# Reading a Nanobody Interface on Barrier-to-Autointegration Factor

## The starting pose

The target was barrier-to-autointegration factor from *Ridgeia piscesae*, a small DNA-binding protein; the sequence used may be one domain of it.

Target sequence: MTSPPKEKAPVETNETSPSVIKFMEFVKEPMDGKPVDTLPGINRVLGSRLRRQGYGRATSLLGKFMVMDKDRYSFVRWLAEQTGASSQQALECFKCLDAWSSAFM

The binder was a nanobody, a single antibody domain that reaches its target mainly through three loops, CDR1, CDR2 and CDR3. Residues are numbered sequentially along each chain.

Starting binder sequence: QVQLQESGGGLVQAGGSLRVSCAASGRTRGILVVAWFRQAPGKEREFLAAMLGDFATTYGDSVRGRFTISRDYAKNSVDLQLDGLRPEDTAVYYCAARRVPSLSSTEGDYAYWGQGTQVTVSS

Predicted starting complex, target first:
């Protein structure tokens, strides 16, 4: 590679990205009883796996996030180990929980 | 009752780098968007970057590729890394915030503002 790697484009100001829309919809209001798959990064498959493990609601993942003292690497590693989530999927979930907790707690 | 405090400004030589930080205090619940603007003497306030949580970002055209907005989780601050600085980057750098969870480059959409930190780039 003789040229610099192409920089990832900045996140667009266009808010139609599915993950950004999911993020905005999650963080704009209290968590209540939202299913776990309303979190960014958690699709139907990962949500099903989490439900079978007793993590059916987003508050259950918030609990795990809080027990880990909001540590990014611990949470991301745990989620990947429990569900097979990719690094990107787990990081999106973490960032949403972190943003939600900053906004509401 | 939200107070934004910028820090990290100073004097730096052309080609150098500087990191400015924005910390919020007071009634910060619901603040999810933080932006950086700057204002040089005699000029309009210019949008530099905005961040929605640590999830989405946007940049002004003049600084894309040189400035990077990021969250510092340890300090719970929103930072702007200023690389490749030029004398024309000399300005007061302002942090701004809004409660609507949507990115905006429009200065009037931001309800809360810091007092600014001076960045001076010498040739």
């Amino acid at each position: 590679m003789t040229s610099p790697p192409k920089e990832k484009a900045p996140v667009e100001t266009n808010e139609t990205s599915p993950s950004v829309i999911k993020f905005m919809e999650f963080v704009k209001e209290p968590m209540d009883g939202k299913p776990v798959d309303t979190l960014p990064g958690i699709n139907r498959v990962l949500g099903s796996r989490l439900r079978r493990q007793g993590y059916g609601r987003a508050t259950s993942l918030l609990g795990k996030f809080m027990v880990m003292d909001k540590d990014r690497y611990s949470f991301v590693r745990w989620l990947a180990e429990q569900t097979g989530a990719s690094s990107q999927q787990a990081l999106e979930c973490f960032k949403c929980l972190d943003a939600w907790s900053s906004a509401f707690m | 009752q939200v107070q934004l405090q910028e820090s990290g400004g100073g004097l730096v030589q052309a080609g150098g780098s500087l990191r400015v930080s924005c910390a919020a205090s007071g009634r910060t619940r619901g603040i999810l968007v933080v932006a950086w603007f700057r204002q040089a003497p005699g000029k309009e306030r210019e949008f530099l970057a905005a961040m929605l949580g640590d999830f989405a970002t946007t940049y002004g055209d003049s600084v894309r590729g040189r400035f990077t907005i990021s969250r510092d989780y340890a300090k719970n601050s929103v930072d702007l890394q200023l690389d490749g600085l030029r004398p024309e980057d000399t300005a007061v750098y302002y942090c701004a915030a809004r409660r609507v969870p949507s990115l905006s480059s429009t200065e009037g959409d931001y309800a809360y503002w810091g007092q600014g930190t001076q960045v001076t780039v010498s040739s």

In the starting pose, CDR2 did much of the work. Its Phe55 sat among the target's Ser19, Val20, Phe23, Pro40 and Glu92, Leu52 lay against Phe23 and Met24, and the Asp54 backbone hydrogen-bonded to Lys95. Ala56 touched Val20, and Tyr59 touched Pro10 in the target's N-terminal loop. From CDR1, Leu32 met the target's Val27, Ala99 and Ala103. CDR3 reached Glu15 through Ser102 and Leu103, and framework Arg71 formed a salt bridge with Asp98.

Structures and outcomes alike came from a model that judged predicted interfaces; nothing was measured, and whether any design truly binds is unknown. Each variant was compared with the baseline, the best design so far. Its edits were carried forward only if it ranked better.

## CDR2 and CDR3 beside the N-terminal loop

The first variant was p.Thr57Val + p.Ser105Arg, in CDR2 and CDR3. It was favored by the calculation and became the baseline. Thr57 had only grazed the target's loop; Val57 nestled against Pro10 and Glu12, and its backbone hydrogen-bonded with Thr13. Arg105 came no closer than a light touch on Glu12. Elsewhere, the binder's Asp54 gained a salt bridge with Arg72. Valine's apolar side chain probably suited the contact with proline, though the two edits were not separated.

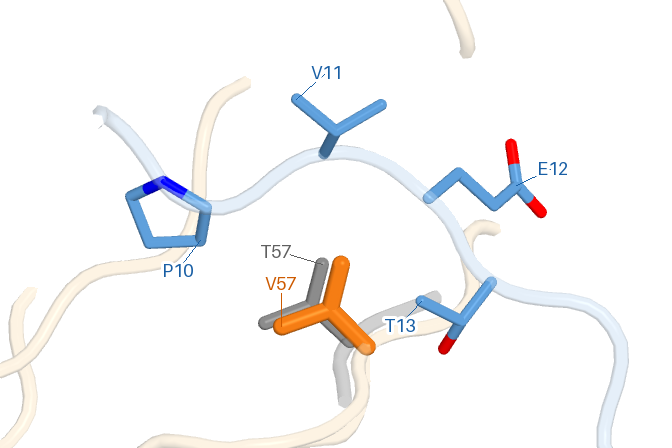
Close-up of p.Thr57Val with the target's Pro10, Val11, Glu12 and Thr13; the old side chain is gray, the new one orange and the target blue. Throughout, dashed lines are the polar contacts of just the one model drawn; the text follows the consensus of the predictions, so the two can differ.

Next came p.Asp54Ser + p.Ala56Ser + p.Pro101Ala, which ranked worse. Ser54 kept the backbone hydrogen bond to the target's Lys95 but lost the salt bridge with Arg72. Ser56 exchanged contact with Val20 for a hydrogen bond to Thr13, and Ala101 gave up Pro101's contact with Lys28. Losing a negative charge beside Arg72 is a plausible cost, but any of the three edits could have contributed.

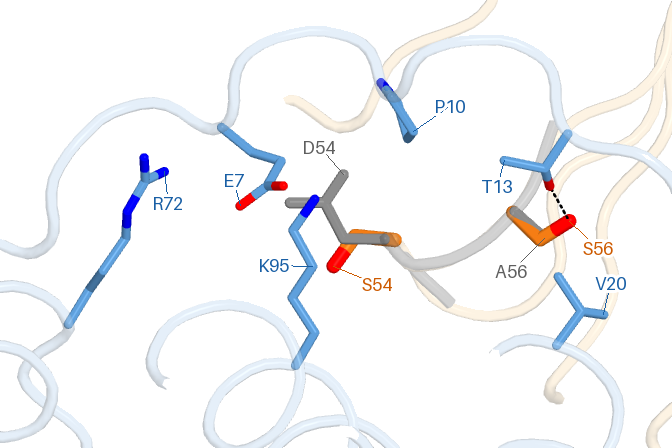
Close-up of p.Asp54Ser and p.Ala56Ser with the target's Glu7, Pro10, Thr13, Val20, Arg72 and Lys95.

## CDR1 position 29 and the outer strand of CDR2

Arg29 in CDR1 had by now settled against the target's C-terminal Met105, with its side chain hydrogen-bonded to that residue's backbone. Tyr59 in CDR2 lay on Glu12, and its backbone hydrogen-bonded there too.

The variant p.Arg29Met + p.Tyr59Gln was predicted to bind much worse. Met29 still touched Met105 but could not replace the hydrogen bond, while Gln59 made only slight contact with Glu12. The binder's Leu32 also lost Val27, and Thr58 its hydrogen bond to Glu12. Methionine's lack of a polar group at the chain end may have mattered, but the edits were tested together.

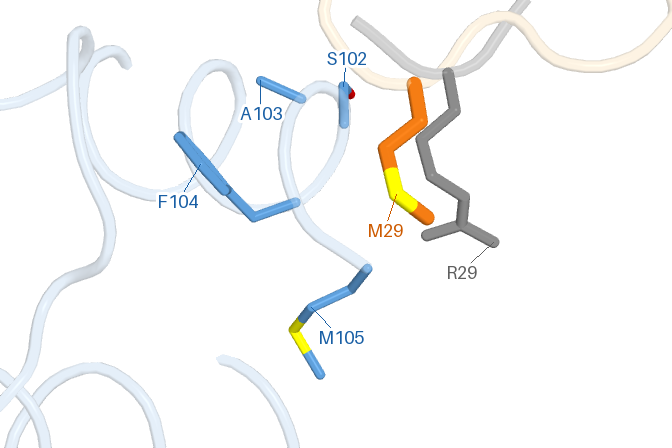
Close-up of p.Arg29Met with the target's Ser102, Ala103, Phe104 and Met105.

A single edit, p.Ala56Phe in CDR2, was disfavored by the calculation. Phe56 actually touched more of the target than Ala56 had, adding Thr13 and Glu15 to Val20. Yet Arg29 lost its hydrogen bond to Met105, Asp54 its salt bridge with Arg72, and Leu103 its contact with Glu15. The larger ring probably disturbed neighboring contacts worth more than those it made.

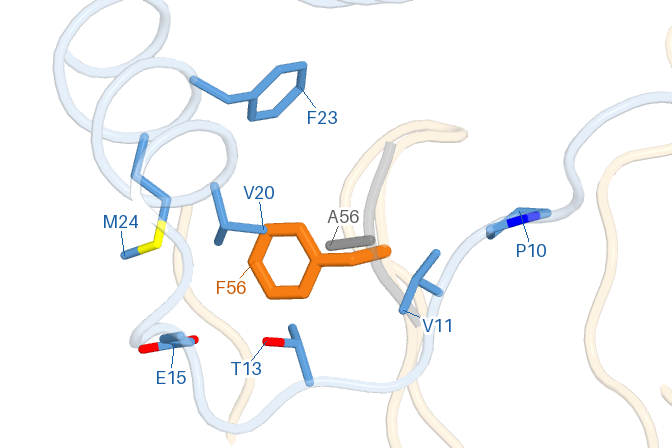
Close-up of p.Ala56Phe with the target's Pro10, Val11, Thr13, Glu15, Val20, Phe23 and Met24.

Another single edit, p.Tyr59Arg, gave a lower predicted affinity. Arg59 formed a salt bridge with the target's Glu12, replacing the tyrosine's contact and backbone hydrogen bond. Phe55 and Val57 gained backbone hydrogen bonds with Val11, but Thr58 lost its bond to Glu12 and Arg71 its salt bridge with Asp98. The new charge pair apparently did not repay those losses.

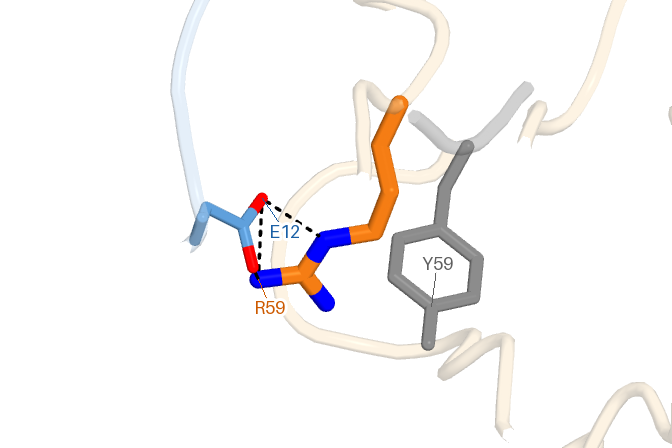
Close-up of p.Tyr59Arg with the target's Glu12.

## The Phe55 pocket

The variant p.Arg29Leu + p.Phe55Gln + p.Tyr59Ala was predicted to destabilize the complex strongly. The model could not place any of the three new side chains reliably, so their contacts cannot be read. In the baseline, Phe55 filled a largely apolar pocket that also took in Lys95. Glutamine is polar and lacks an aromatic ring, which probably suited that pocket poorly, but the shares of the three edits remain unknown.

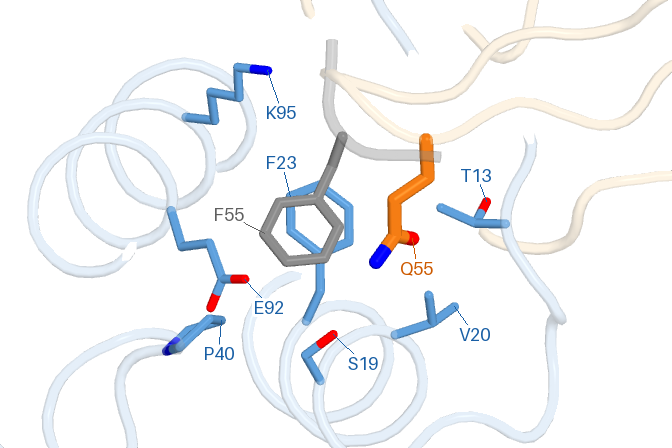
Close-up of p.Phe55Gln, laid onto the earlier design's pose, with the target's Thr13, Ser19, Val20, Phe23, Pro40, Glu92 and Lys95.

A gentler change at the same position arrived with p.Asp54Gln + p.Phe55Tyr, and this variant also ranked far worse. Tyr55 kept every pocket contact and added a hydrogen bond to the backbone of the target's Ser19. Gln54 held on to Lys95 and gained a hydrogen bond to Asp98, but its neutral side chain could not keep the salt bridge with Arg72. That lost charge pair is one likely cost; whether the tyrosine hydroxyl added another was not isolated.

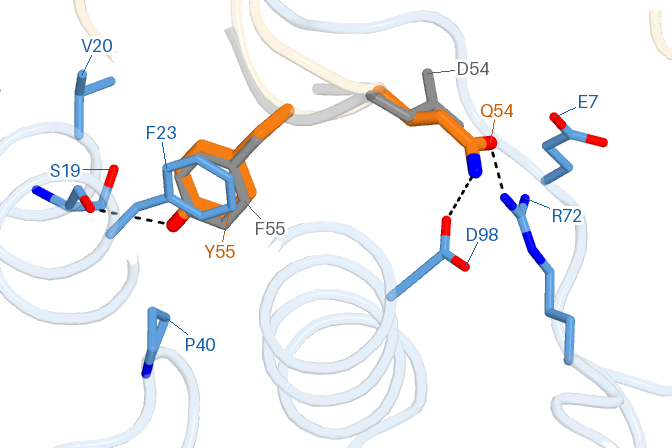
Close-up of p.Phe55Tyr and p.Asp54Gln with the target's Glu7, Ser19, Val20, Phe23, Pro40, Arg72 and Asp98.

## CDR1 and CDR3 around Val27

With p.Leu32Pro + p.Pro101Val, predicted affinity decreased. Pro32 had no steady contact, where Leu32 had touched the target's Val27, Ala99 and Ala103. Val101, by contrast, kept Lys28 and added Met24 and Val27. The lost leucine contacts offer the simpler explanation, although the pair was not split.

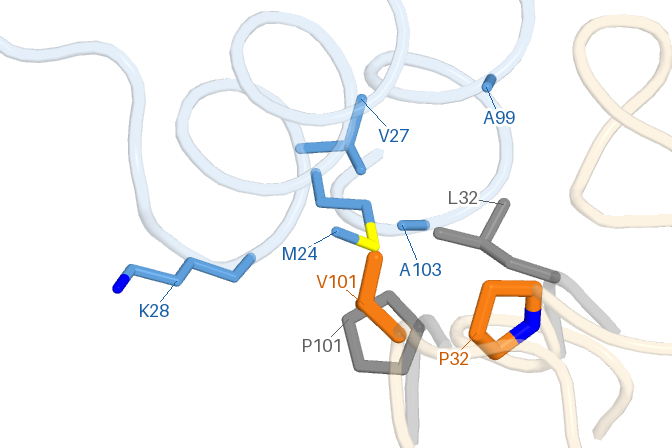
Close-up of p.Pro101Val and p.Leu32Pro with the target's Met24, Val27, Lys28, Ala99 and Ala103.

## CDR2 position 53 and the Asp98 helix

The variant p.Gly53Tyr + p.Thr58Ser + p.Ala111Asp was predicted to bind better, and all three edits joined the baseline. Gly53 had made no steady contact; Tyr53 lay against the target's Asp98, Ala99 and Ser102 and hydrogen-bonded to Asp98. Ser58 gave up the threonine's hydrogen bond to Glu12, and Asp111 touched nothing steadily. There were losses too, including Arg71's salt bridge with Asp98. The tyrosine, offering both an aromatic face and a polar group, is the likeliest source of the gain.

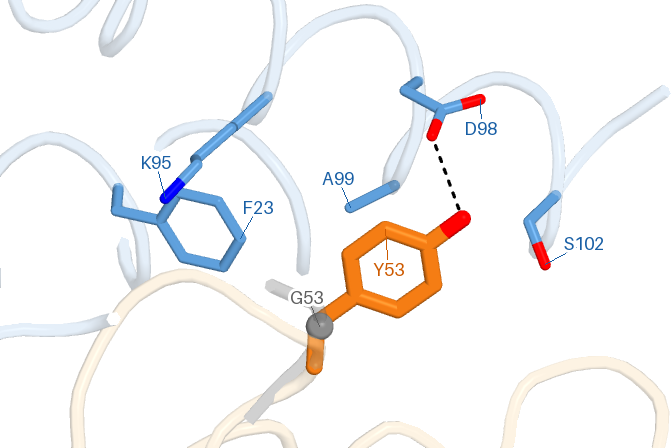
Close-up of p.Gly53Tyr with the target's Phe23, Lys95, Asp98, Ala99 and Ser102.

In this new baseline, Arg29 hydrogen-bonded to the backbones of the target's Ala103, Phe104 and Met105. The variant p.Arg29Ser + p.Phe55Tyr + p.Pro101Ile ranked far worse against it. Ser29 merely brushed the target's Ser102. Tyr55 gained a hydrogen bond to Ser19 but lost Pro40, and Ile101 swapped Val27 for Met24 while keeping Lys28. Serine is probably too short to do arginine's job, though the other edits may share the blame.

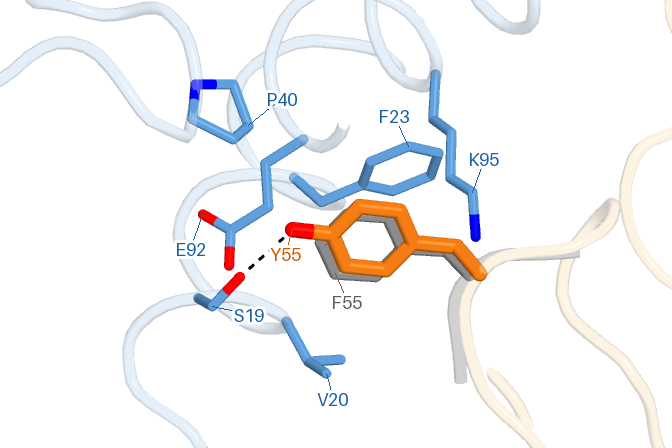
Close-up of p.Phe55Tyr with the target's Ser19, Val20, Phe23, Pro40, Glu92 and Lys95.

Then came p.Asp54Arg + p.Ser58Thr, the second edit returning position 58 to its starting residue. The calculation disfavored the variant heavily. Asp54 had sat uncomfortably near the target's Asp98, a like charge, and Arg54 turned that into a salt bridge while keeping the backbone hydrogen bond to Lys95. Thr58 made only faint contacts. One possible cost is that arginine put a positive charge near Lys95 and Arg72, outweighing the new pair.

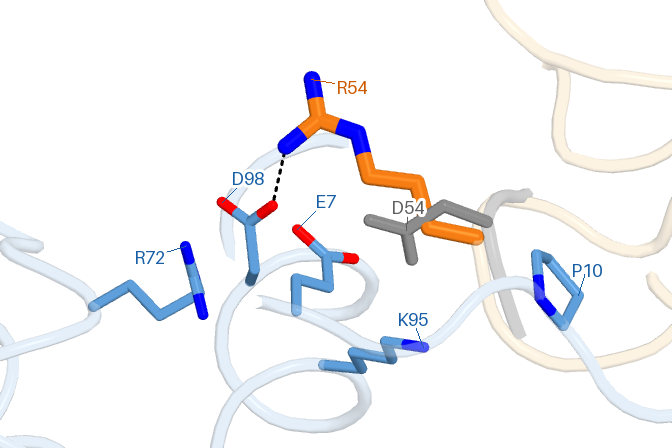
Close-up of p.Asp54Arg with the target's Glu7, Pro10, Arg72, Lys95 and Asp98.

## CDR1 against the C-terminal end

The variant p.Arg29Gly + p.Tyr53Gly + p.Leu103Ile ranked worse. Gly29 lost the hydrogen bonds to the target's last residues, and Gly53, the starting residue, lost all that Tyr53 had made with Asp98, Ala99 and Ser102. Ile103 did gain a backbone hydrogen bond to Glu15. Glycine has no side chain with which to replace either contact, a likely reason for the decline.

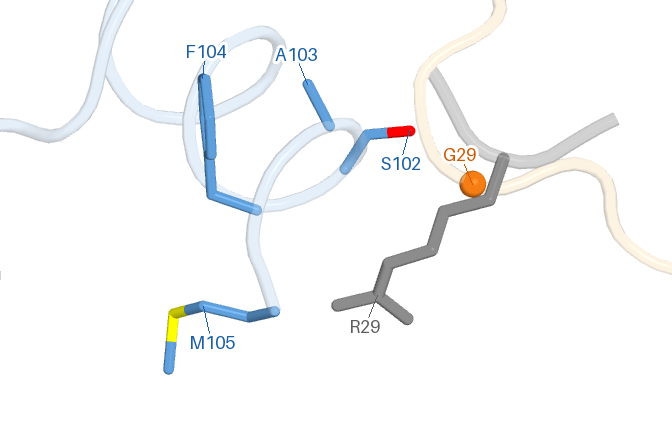
Close-up of p.Arg29Gly with the target's Ser102, Ala103, Phe104 and Met105.

For p.Leu32Lys + p.Asp54Asn + p.Tyr59Arg, the complex was predicted to be far less stable. None of the new side chains could be placed with confidence, so the contacts explain little. Lysine would put a charge where leucine had met the target's apolar Val27, and asparagine would remove Asp54's charge; either could plausibly hurt.

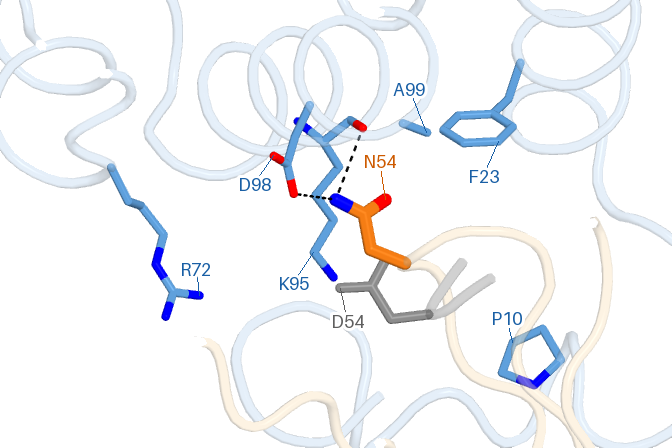
Close-up of p.Asp54Asn with the target's Pro10, Phe23, Arg72, Lys95, Asp98 and Ala99.

The edit p.Ala56Phe was then tried alone on the newer baseline, and it ranked far worse. Phe56 met the target's Thr13, Ser19, Val20 and Phe23, and Asp54 gained a salt bridge with Lys95. However, Asp54 lost its backbone hydrogen bond to Lys95, and Phe55 lost Ser19. As before, the bulky ring seems to have crowded its neighbors.

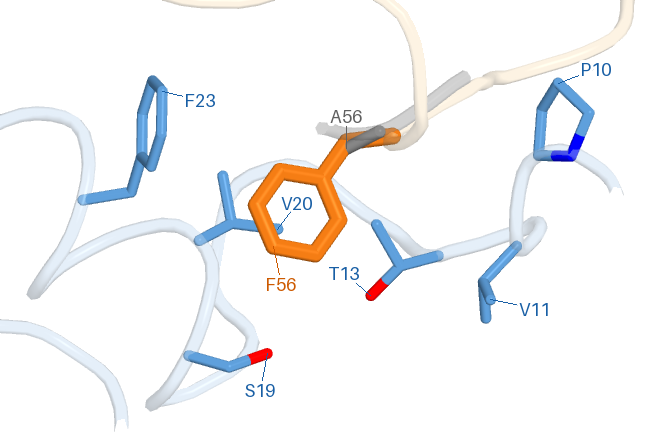
Close-up of p.Ala56Phe on the newer baseline with the target's Pro10, Val11, Thr13, Ser19, Val20 and Phe23.

The variant p.Arg29Glu + p.Leu32Ile brought a large predicted loss of affinity. Glu29 had no steady contact, and Ile32 moved from the target's Val27 to Ala99 and Ser102. Asp54 again traded its backbone hydrogen bond for a salt bridge with Lys95. Reversing the charge at position 29 probably ruled out arginine's role there, but the isoleucine's effect was not separated.

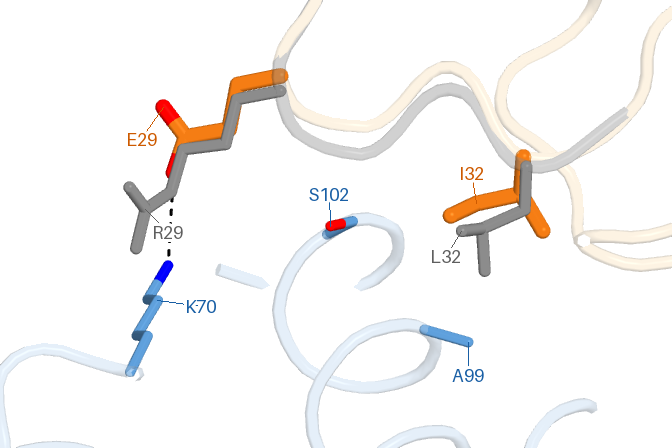
Close-up of p.Arg29Glu and p.Leu32Ile, the old binder laid onto the new pose, with the target's Lys70, Ala99 and Ser102.

Similarly grouped, p.Arg29Ile + p.Gly30Val + p.Pro101Gln was predicted to bind far worse. Ile29 touched the target's Ala103 and Phe104 but made no hydrogen bonds. Val30 lost even glycine's light contacts, and Gln101 barely met Met24 where Pro101 had held Val27 and Lys28. An apolar side chain at position 29 again failed to replace arginine's polar contacts, one likely part of the loss.

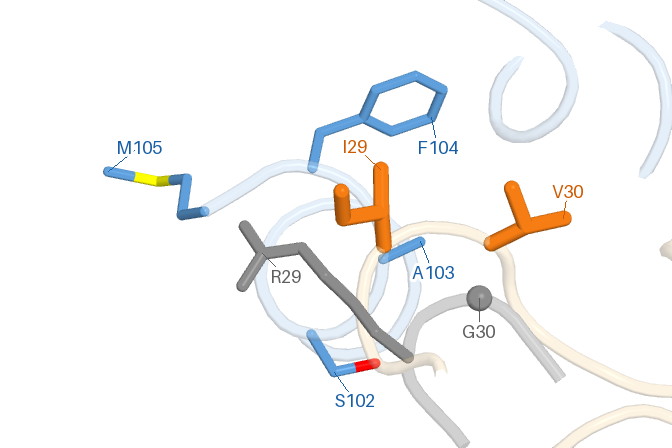
Close-up of p.Arg29Ile and p.Gly30Val with the target's Ser102, Ala103, Phe104 and Met105.

## CDR1 position 33, behind the contact surface

The single edit p.Val33Asn ranked better and entered the baseline. Neither Val33 nor Asn33 made steady contact with the target. Small shifts appeared in CDR3, where Pro101 gained Met24, Leu103 gained Asn14 and the binder's Ser102 lost Met24. These do not clearly explain the result, so the edit is best treated as a computed benefit without a known cause.

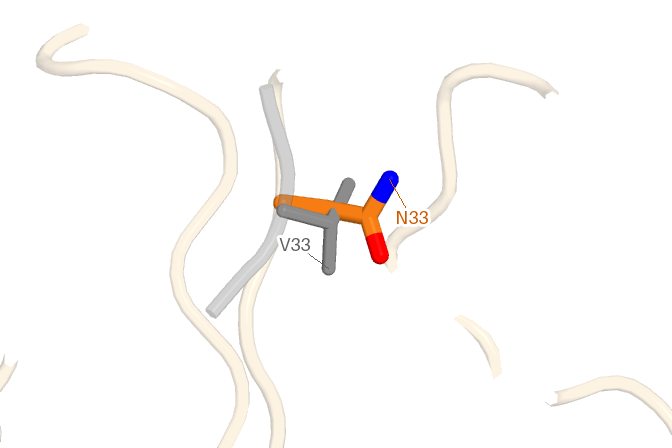
Close-up of p.Val33Asn, where no target residue lies close enough to be drawn.

## The complete interface

The overall best design was this last baseline, carrying p.Thr57Val + p.Ser105Arg + p.Gly53Tyr + p.Thr58Ser + p.Ala111Asp + p.Val33Asn. It was predicted to bind far better than the start.

Final binder sequence: QVQLQESGGGLVQAGGSLRVSCAASGRTRGILNVAWFRQAPGKEREFLAAMLYDFAVSYGDSVRGRFTISRDYAKNSVDLQLDGLRPEDTAVYYCAARRVPSLSRTEGDYDYWGQGTQVTVSS

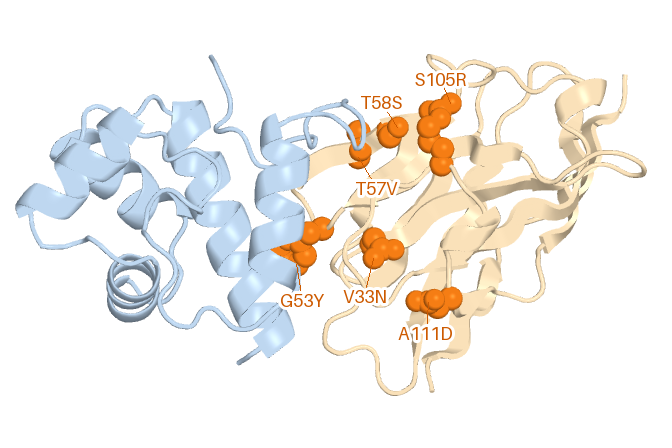
The whole final complex, with the target pale blue, the binder pale orange and the side chains that differ from the start shown as orange spheres.

## What this target wants from a binder

The predictions favored an apolar, aromatic side chain at position 55, in the pocket around the target's Val20, Phe23 and Pro40. Tyrosine and glutamine there appeared only in much worse variants, always alongside other edits. Next door, position 56 favored a small residue: phenylalanine lost out alone on two baselines, despite making more contacts.

Position 54 favored aspartate, near the target's Arg72 and Lys95, even with Asp98 close by. Serine, glutamine, arginine and asparagine all came in losing groups. At position 53, tyrosine suited the surface around Asp98, Ala99 and Ser102, and valine at position 57 suited Pro10 and Glu12; both gains came in groups.

Position 59 favored tyrosine over arginine by Glu12, the one swap there tested alone. In CDR1, position 29 favored a long, positively charged side chain that could hydrogen-bond to the backbone at the target's C-terminal end. Every replacement ranked worse, though never alone. Leucine at position 32 and proline at position 101 also looked worth keeping, with the same doubt.

The broader lesson is to avoid judging an edit by its new contacts alone. Added bulk or a new salt bridge often came with losses nearby, and one favored edit touched nothing at all.